# A helical minibinder for a Weissella DUF2513 domain-containing protein

Target sequence: MKLDYNYLRDVMIAIEAAERRVTTRLRIDGLIQSSPTLQKHSLEETYFVLTQLEDAKLADVVTSAAMDADIGQLTFAGNEFLNNIRSDKVWKSVLTKVAKTAGSASLTIVANLAQLEMSKRLGLN

Starting binder, 65 residues: SLDEDDRRSYRLYLRQTRRSIRNNRAQLEEGRRTGGMSPARRAQLESQLANLEKVDAALERKLAQ

Here is the predicted structure of the unmutated complex.
């Protein structure tokens, strides 16, 4: 399955929103039920995004067999990444660069590109 | 000069930045109190905090425009 970067951002937003409403961890079904956007996607696609966030250490997620997951909070790196890509201008710039190289990149590379773009826009170079 | 979408995203970013500052400060204080934090972890948190404070100031400048 190919990673949908825009859906990845939607899942990260949902995890962030859940942090504000509950102090406990969620199961994958609970996360999906908390967000109308996630309900438009398959369980399989949501599970895949969660595996990618876990692997990149962007969220405290433990995926398990039978497409289940135990979901905590975004990590420091995850919050940093999401903050950079909340800007549609930053996100479009990053995704254009990814498309020009090979049409895909690791989340570590994507996060680095987003950080550099936001730093430029904030004058922190 | 920020458009309305940039202002919204930067306000959210500022709020999260301040939450991260509080979290990093709390971890450093807990480490001081318990003595259980490695020097490498302390250095990591202090570096993160310094960067967060720079981001906070930059966001305030942008939002003041």
């Amino acid at each position: 399955m190919k990673l949908d970067y825009n859906y990845l951002r939607d899942v990260m937003i949902a995890i962030e929103a859940a942090e504000r409403r509950v102090t406990t961890r969620l199961r994958i079904d609970g996360l999906i039920q908390s967000s109308p956007t996630l309900q438009k996607h398959s369980l399989e696609e949501t599970y895949f995004v969660l595996t990618q966030l876990e692997d990149a250490k962007l969220a405290d997620v433990v995926t398990s067999a039978a497409m289940d997951a135990d979901i905590g909070q975004l990590t420091f790196a995850g919050n940093e990444f999401l903050n950079n890509i909340r800007s549609d201008k930053v996100w479009k710039s990053v995704l254009t660069k990814v498309a020009k190289t090979a049409g895909s990149a690791s989340l570590t590379i994507v996060a680095n590109l987003a950080q550099l773009e936001m730093s430029k826009r904030l004058g922190l170079n | 000069s920020l458009d309305e979408d940039d202002r919204r995203s930067y306000r959210l970013y500022l709020r999260q930045t301040r939450r991260s500052i509080r979290n990093n400060r709390a971890q450093l204080e807990e480490g001081r109190r318990t003595g259980g934090m490695s020097p490498a972890r302390r250095a990591q948190l202090e570096s993160q905090l310094a960067n967060l404070e720079k981001v906070d100031a930059a966001l305030e400048r942008k939002l003041a425009q």

The site is mostly helical. The binder's first helix runs past target K89, R86, N83 and M118, while its second meets target F76, L122 and L124. All structures here are computed, as is every verdict on whether a change helps, harms or preserves binding. Changes are always to the binder, and each trial modifies the baseline, the best design so far.

## Target N83 and the flanks of the site

Q: What do D5->E and Q16->N do?

A: The design scores above the start and becomes the baseline. Binder Q16 hydrogen-bonded to target E16; the shorter N16 bonds to target E16, R20 and N83, plausibly because its amide fits better. Binder E5 approaches the like-charged target D88, hardly an obvious benefit.

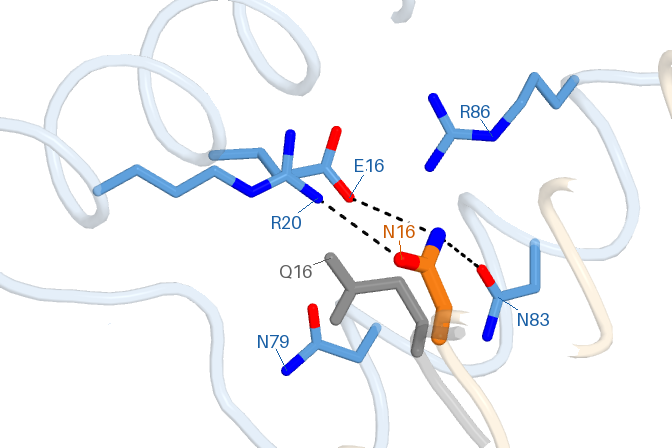
Q16->N near target E16, R20 and N83, with the old side chain gray, the new orange and the target blue. Throughout, dashed lines are the polar contacts of just the one model drawn; the description keeps to bonds found in a majority of the models.

Q: What about Q48->L, L52->N and A58->L?

A: They score far below the baseline. The original residues rested against target F76 (binder 48 and 52) and L124 (binder 58). The variant cannot be placed reliably, so the cause is unclear.

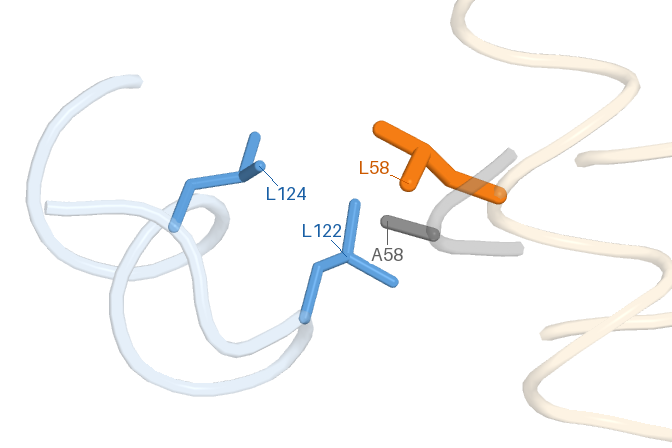
A58->L beside target L122 and L124.

Q: How do D6->W and L12->S fare?

A: Binding is predicted to be much weaker. Binder W6 touches target S87, K89, V90 and R121 but forfeits the salt bridge to K89. Small, polar S12 nearly loses target R86, and binder N16 loses its bond to target E16.

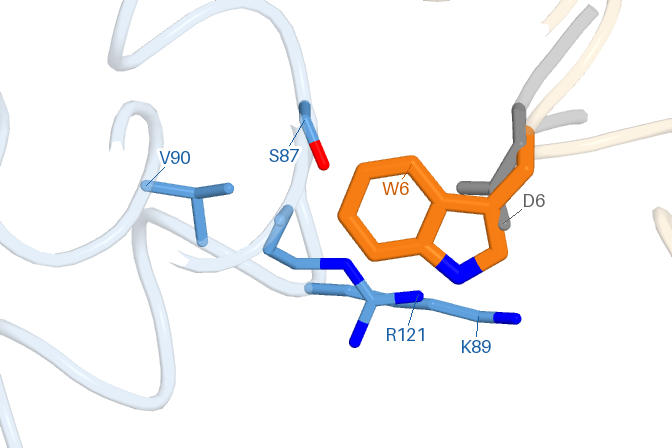
D6->W among target S87, K89, V90 and R121.

Q: And Q48->E with A58->R?

A: The pair is predicted to be very damaging. The positions still touch target F76 and L124, respectively, so lost contacts do not explain it. Charges may be unwelcome against these hydrophobic side chains.

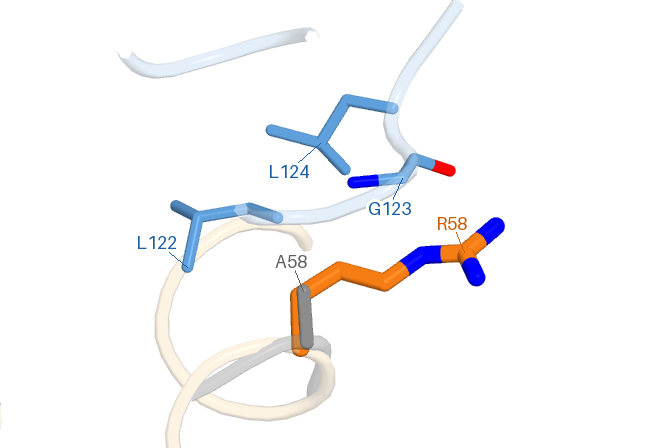
A58->R near target L122, G123 and L124.

## The polar patch and target F76

Q: What follows from E5->Y, N16->S and L52->I?

A: The variant scores far below the baseline. Binder S16 keeps only the bond to target N83, Y5 finds no lasting partner, and I52 still meets target F76. No single change can be blamed.

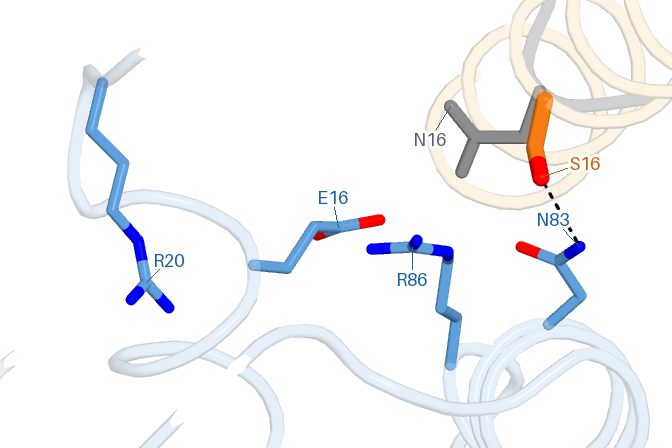
N16->S facing target E16, R20, N83 and R86.

Q: How does N16->Y perform with Q48->L?

A: Much weaker binding is predicted. Binder Y16 lies against target E16, N83 and R86 without asparagine's hydrogen bonds, probably a poor trade on polar ground. Binder L48 keeps target F76, but L52 loses it.

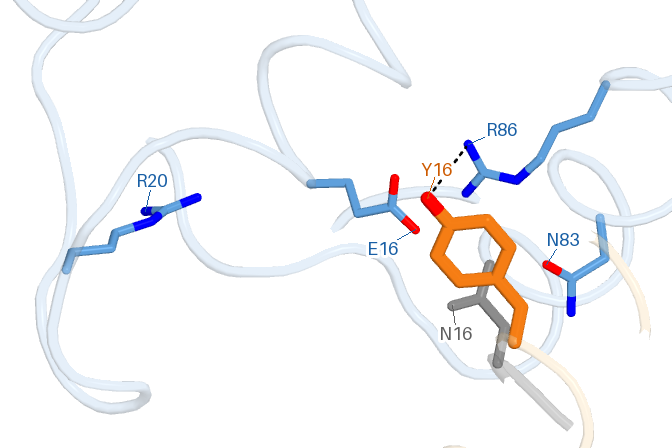
Q16's replacement changed again, N16->Y, near target E16, R20, N83 and R86.

Q: What happens with Q48->M, L59->V and K62->D?

A: They score far below the baseline, and the binder's position becomes uncertain. Binder Q48 had touched target F76, L59 and K62 had covered target L122, and K62 had bonded to target R121's backbone. Shorter side chains at 59 and 62 might not reach.

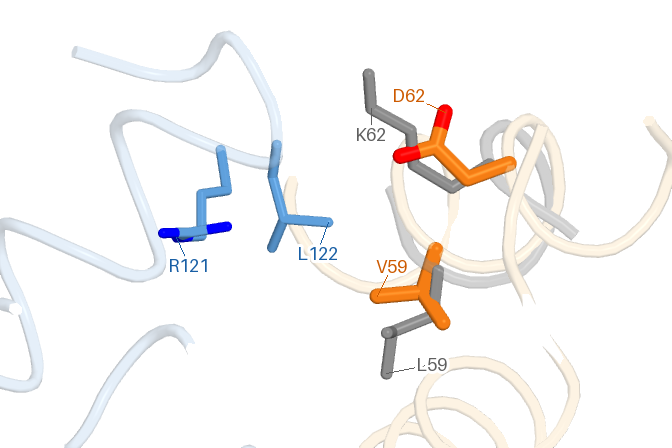
K62->D and L59->V with target R121 and L122.

Q: What of N24->I, Q48->L and N51->E?

A: These are predicted to be highly damaging. Binder positions 24 and 51 lose faint contacts with target F76 and E80, while L48 retains F76. Repulsion between binder E51 and target E80 could contribute.

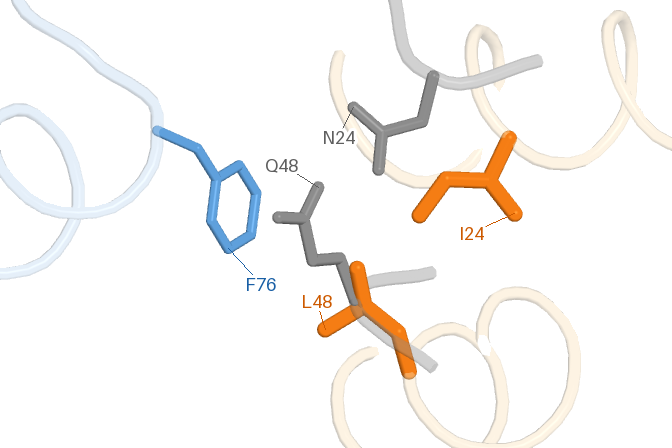
Q48->L and N24->I around target F76.

## Target E80 and L124

Q: What do L12->V, N51->Y and A58->G bring?

A: The design is predicted to bind more tightly, and all three carry forward. Binder Y51 settles against target E80, which asparagine only grazed, and binder Y13 gains a hydrogen bond to E80. V12 preserves contact with target R86, while G58 largely leaves target L124. The added contacts at E80 may explain the gain.

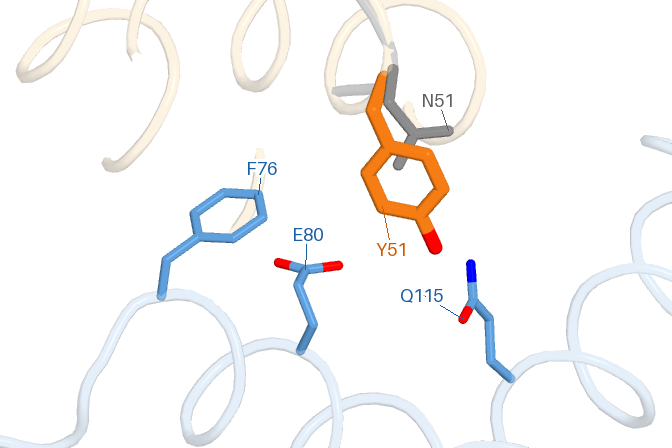
N51->Y near target F76, E80 and Q115.

Q: How do E5->D, N16->S and G58->Q compare?

A: They are predicted to be tolerated, scoring about level with the baseline, which stays. Binder S16 again bonds only to target N83, D5 moves away from target D88, and Q58 reaches target L124. Asparagine's full network therefore seems dispensable here, unless the other changes compensate.

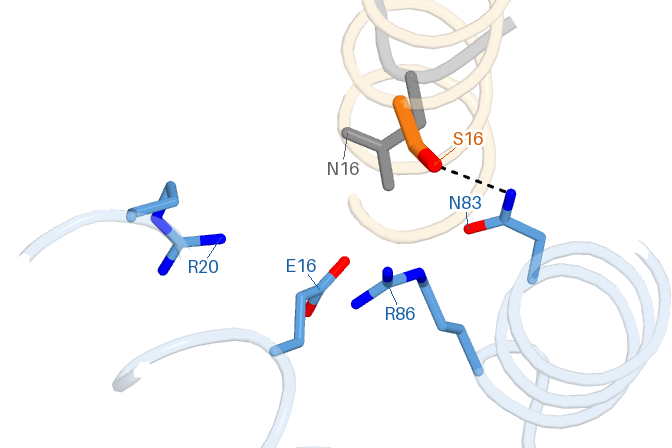
N16->S with target E16, R20, N83 and R86.

## The central tyrosines and target M118

Q: What comes of E5->D, Y13->P and R19->N?

A: The result scores far below the baseline. Binder P13 lacks tyrosine's hydrogen bonds to target E80 and N84 and probably distorts the helix. D5 only brushes target K89, N19 leaves target R20, and binder D3 loses its salt bridge to K89.

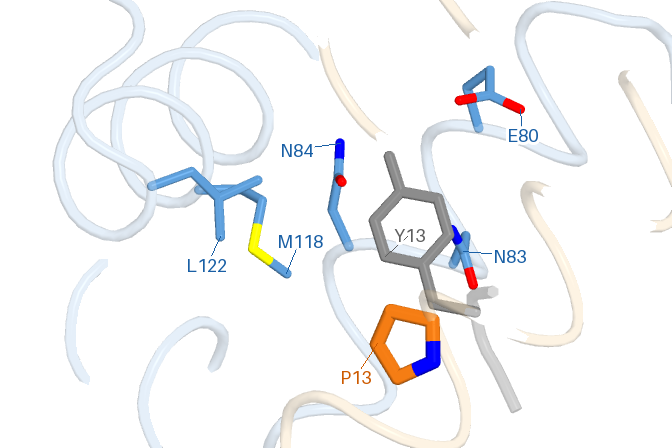
Y13->P near target E80, N83, N84 and M118.

Q: What about S9->H, Y13->H and L59->E?

A: Predicted binding is far weaker. Binder H9 still touches target S87, and H13 bonds to target N83 and N84 but misses E80. Binder Y10 loses target M118, and E59 sets a charge against hydrophobic target L122, a likely cost.

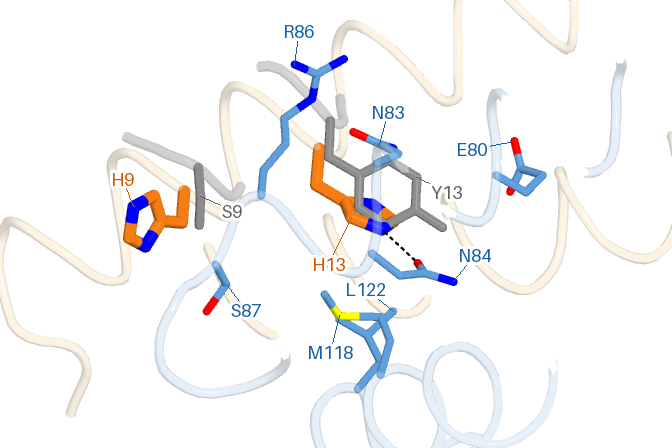
Y13->H and S9->H near target E80, N83, N84 and S87.

Q: How do Y10->G and N16->M fare?

A: They score far below the baseline. Without its ring, binder position 10 abandons target M118 and scarcely reaches L122; glycine also tends to loosen helices. Binder M16 replaces three hydrogen-bond partners with simple contact against target N83 and R86.

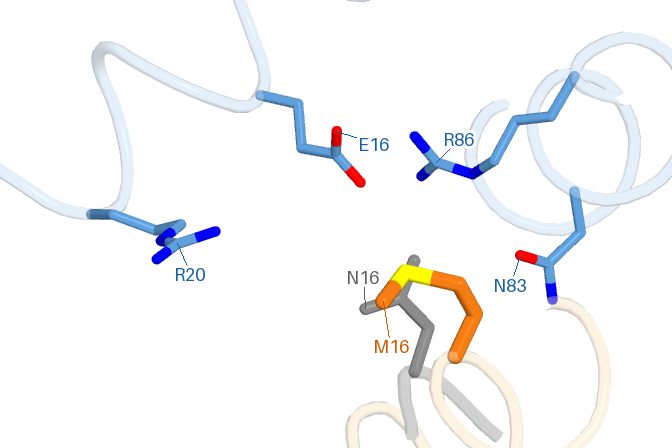
N16->M beside target E16, R20, N83 and R86.

Q: And D3->E, Y13->M and L59->I?

A: The variant is predicted to bind more weakly. Binder E3 retains the salt bridge to target K89, and I59 still meets target L122. M13 keeps target N83 and M118 but loses the bonds to E80 and N84, suggesting that tyrosine offers more than bulk.

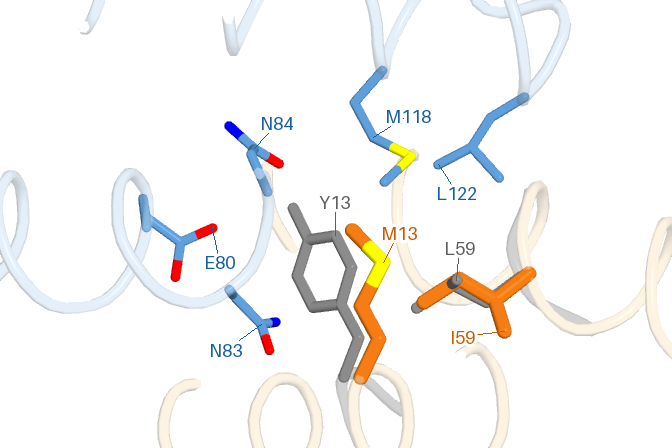
Y13->M and L59->I near target E80, N84, M118 and L122.

## Target K89, R86 and L122

Q: What do D6->I, Q27->R and L52->S do?

A: They are predicted to be advantageous and join the baseline. Binder I6 trades a salt bridge for nonpolar contact with target K89 and V90, while binder D3 keeps its own bridge and E5 gains a bond to target S87. Tryptophan also reached V90, so isoleucine's smaller size may matter. Binder position 27 stays off the target, and S52 nearly releases target F76.

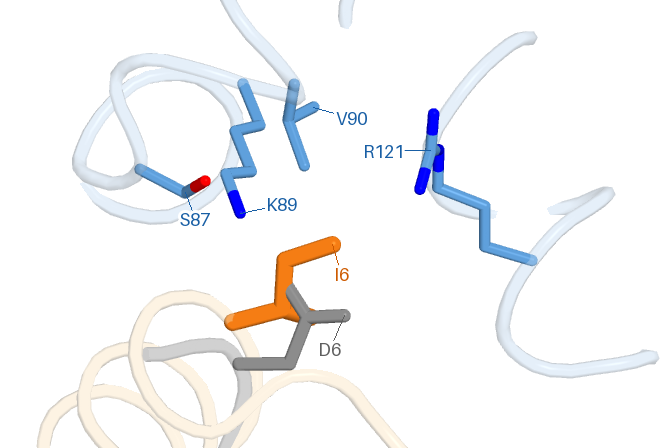
D6->I among target S87, K89, V90 and R121.

Q: What follows from V12->T, R27->E and L59->Q?

A: The design scores far below the baseline, with no dependable bound arrangement. Binder R27 had no lasting contact, but V12 and L59 lay against target R86 and L122. Making both polar may weaken that packing.

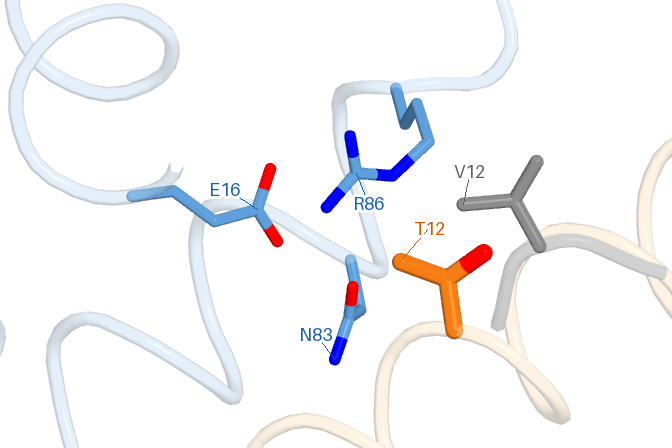
V12->T near target E16, N83 and R86.

Q: How does N16->E fare with K62->F?

A: The pair is predicted to be severely damaging, and its placement is unresolved. Glutamate at binder position 16 cannot donate hydrogen bonds as the amide did and might repel target E16. Whether F62 could replace lysine against target L122 is unknown.

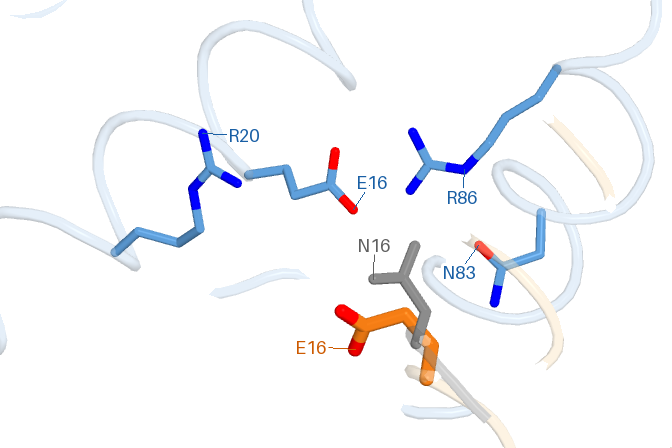
N16->E with target E16, R20, N83 and R86.

Q: What about D3->S, R27->K and L59->N?

A: Far weaker binding is predicted, without a trustworthy model of the complex. Binder S3 cannot form aspartate's salt bridge to target K89, and N59 removes a hydrophobic partner for target L122. R27->K conservatively alters a position away from the interface.

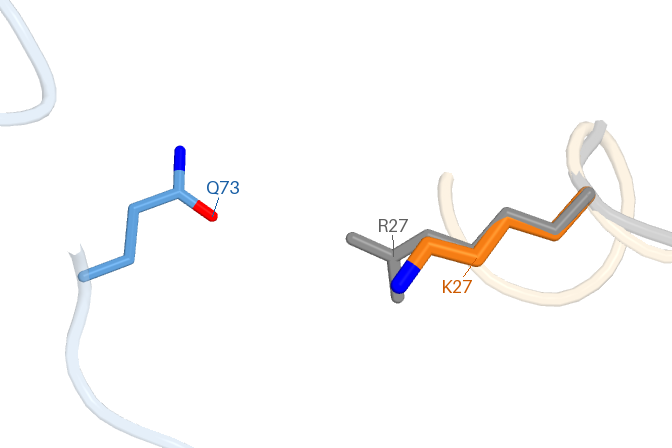
R27->K near target Q73, with the variant laid onto the earlier design's pose.

## The whole interface

The best design carries D5->E, D6->I, L12->V, Q16->N, Q27->R, N51->Y, L52->S and A58->G. It scores far above the start, with a confidently predicted interface.

Final binder: SLDEEIRRSYRVYLRNTRRSIRNNRARLEEGRRTGGMSPARRAQLESQLAYSEKVDAGLERKLAQ

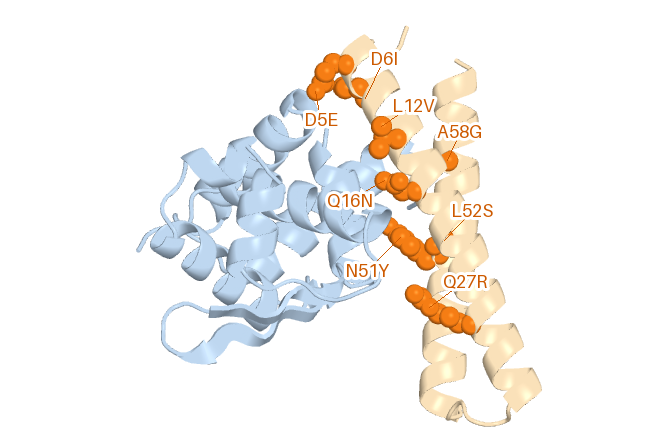
The final complex, target pale blue and binder pale orange, with changed side chains as orange spheres.

Because changes came in groups, the preferences at individual positions are inferences. On the binder's first helix, the predictions favor Y13 bonding to target E80 and N84, Y10 covering target M118 and L122, and a small, neutral, polar residue at 16, such as asparagine, facing target N83. They also favor an acid at 3 for target K89, isoleucine at 6 against target K89 and V90, and a nonpolar residue at 12 along target R86.

On the second helix, they favor Q48 and Y51 at target F76, with Y51 also meeting E80, and L59 and K62 at target L122. Positions 52 and 58 can be small. The predictions argue against replacing the central tyrosines, putting bulk or negative charge at 16, making 12 or 59 polar, and exchanging Q48 for a hydrophobic or acidic residue.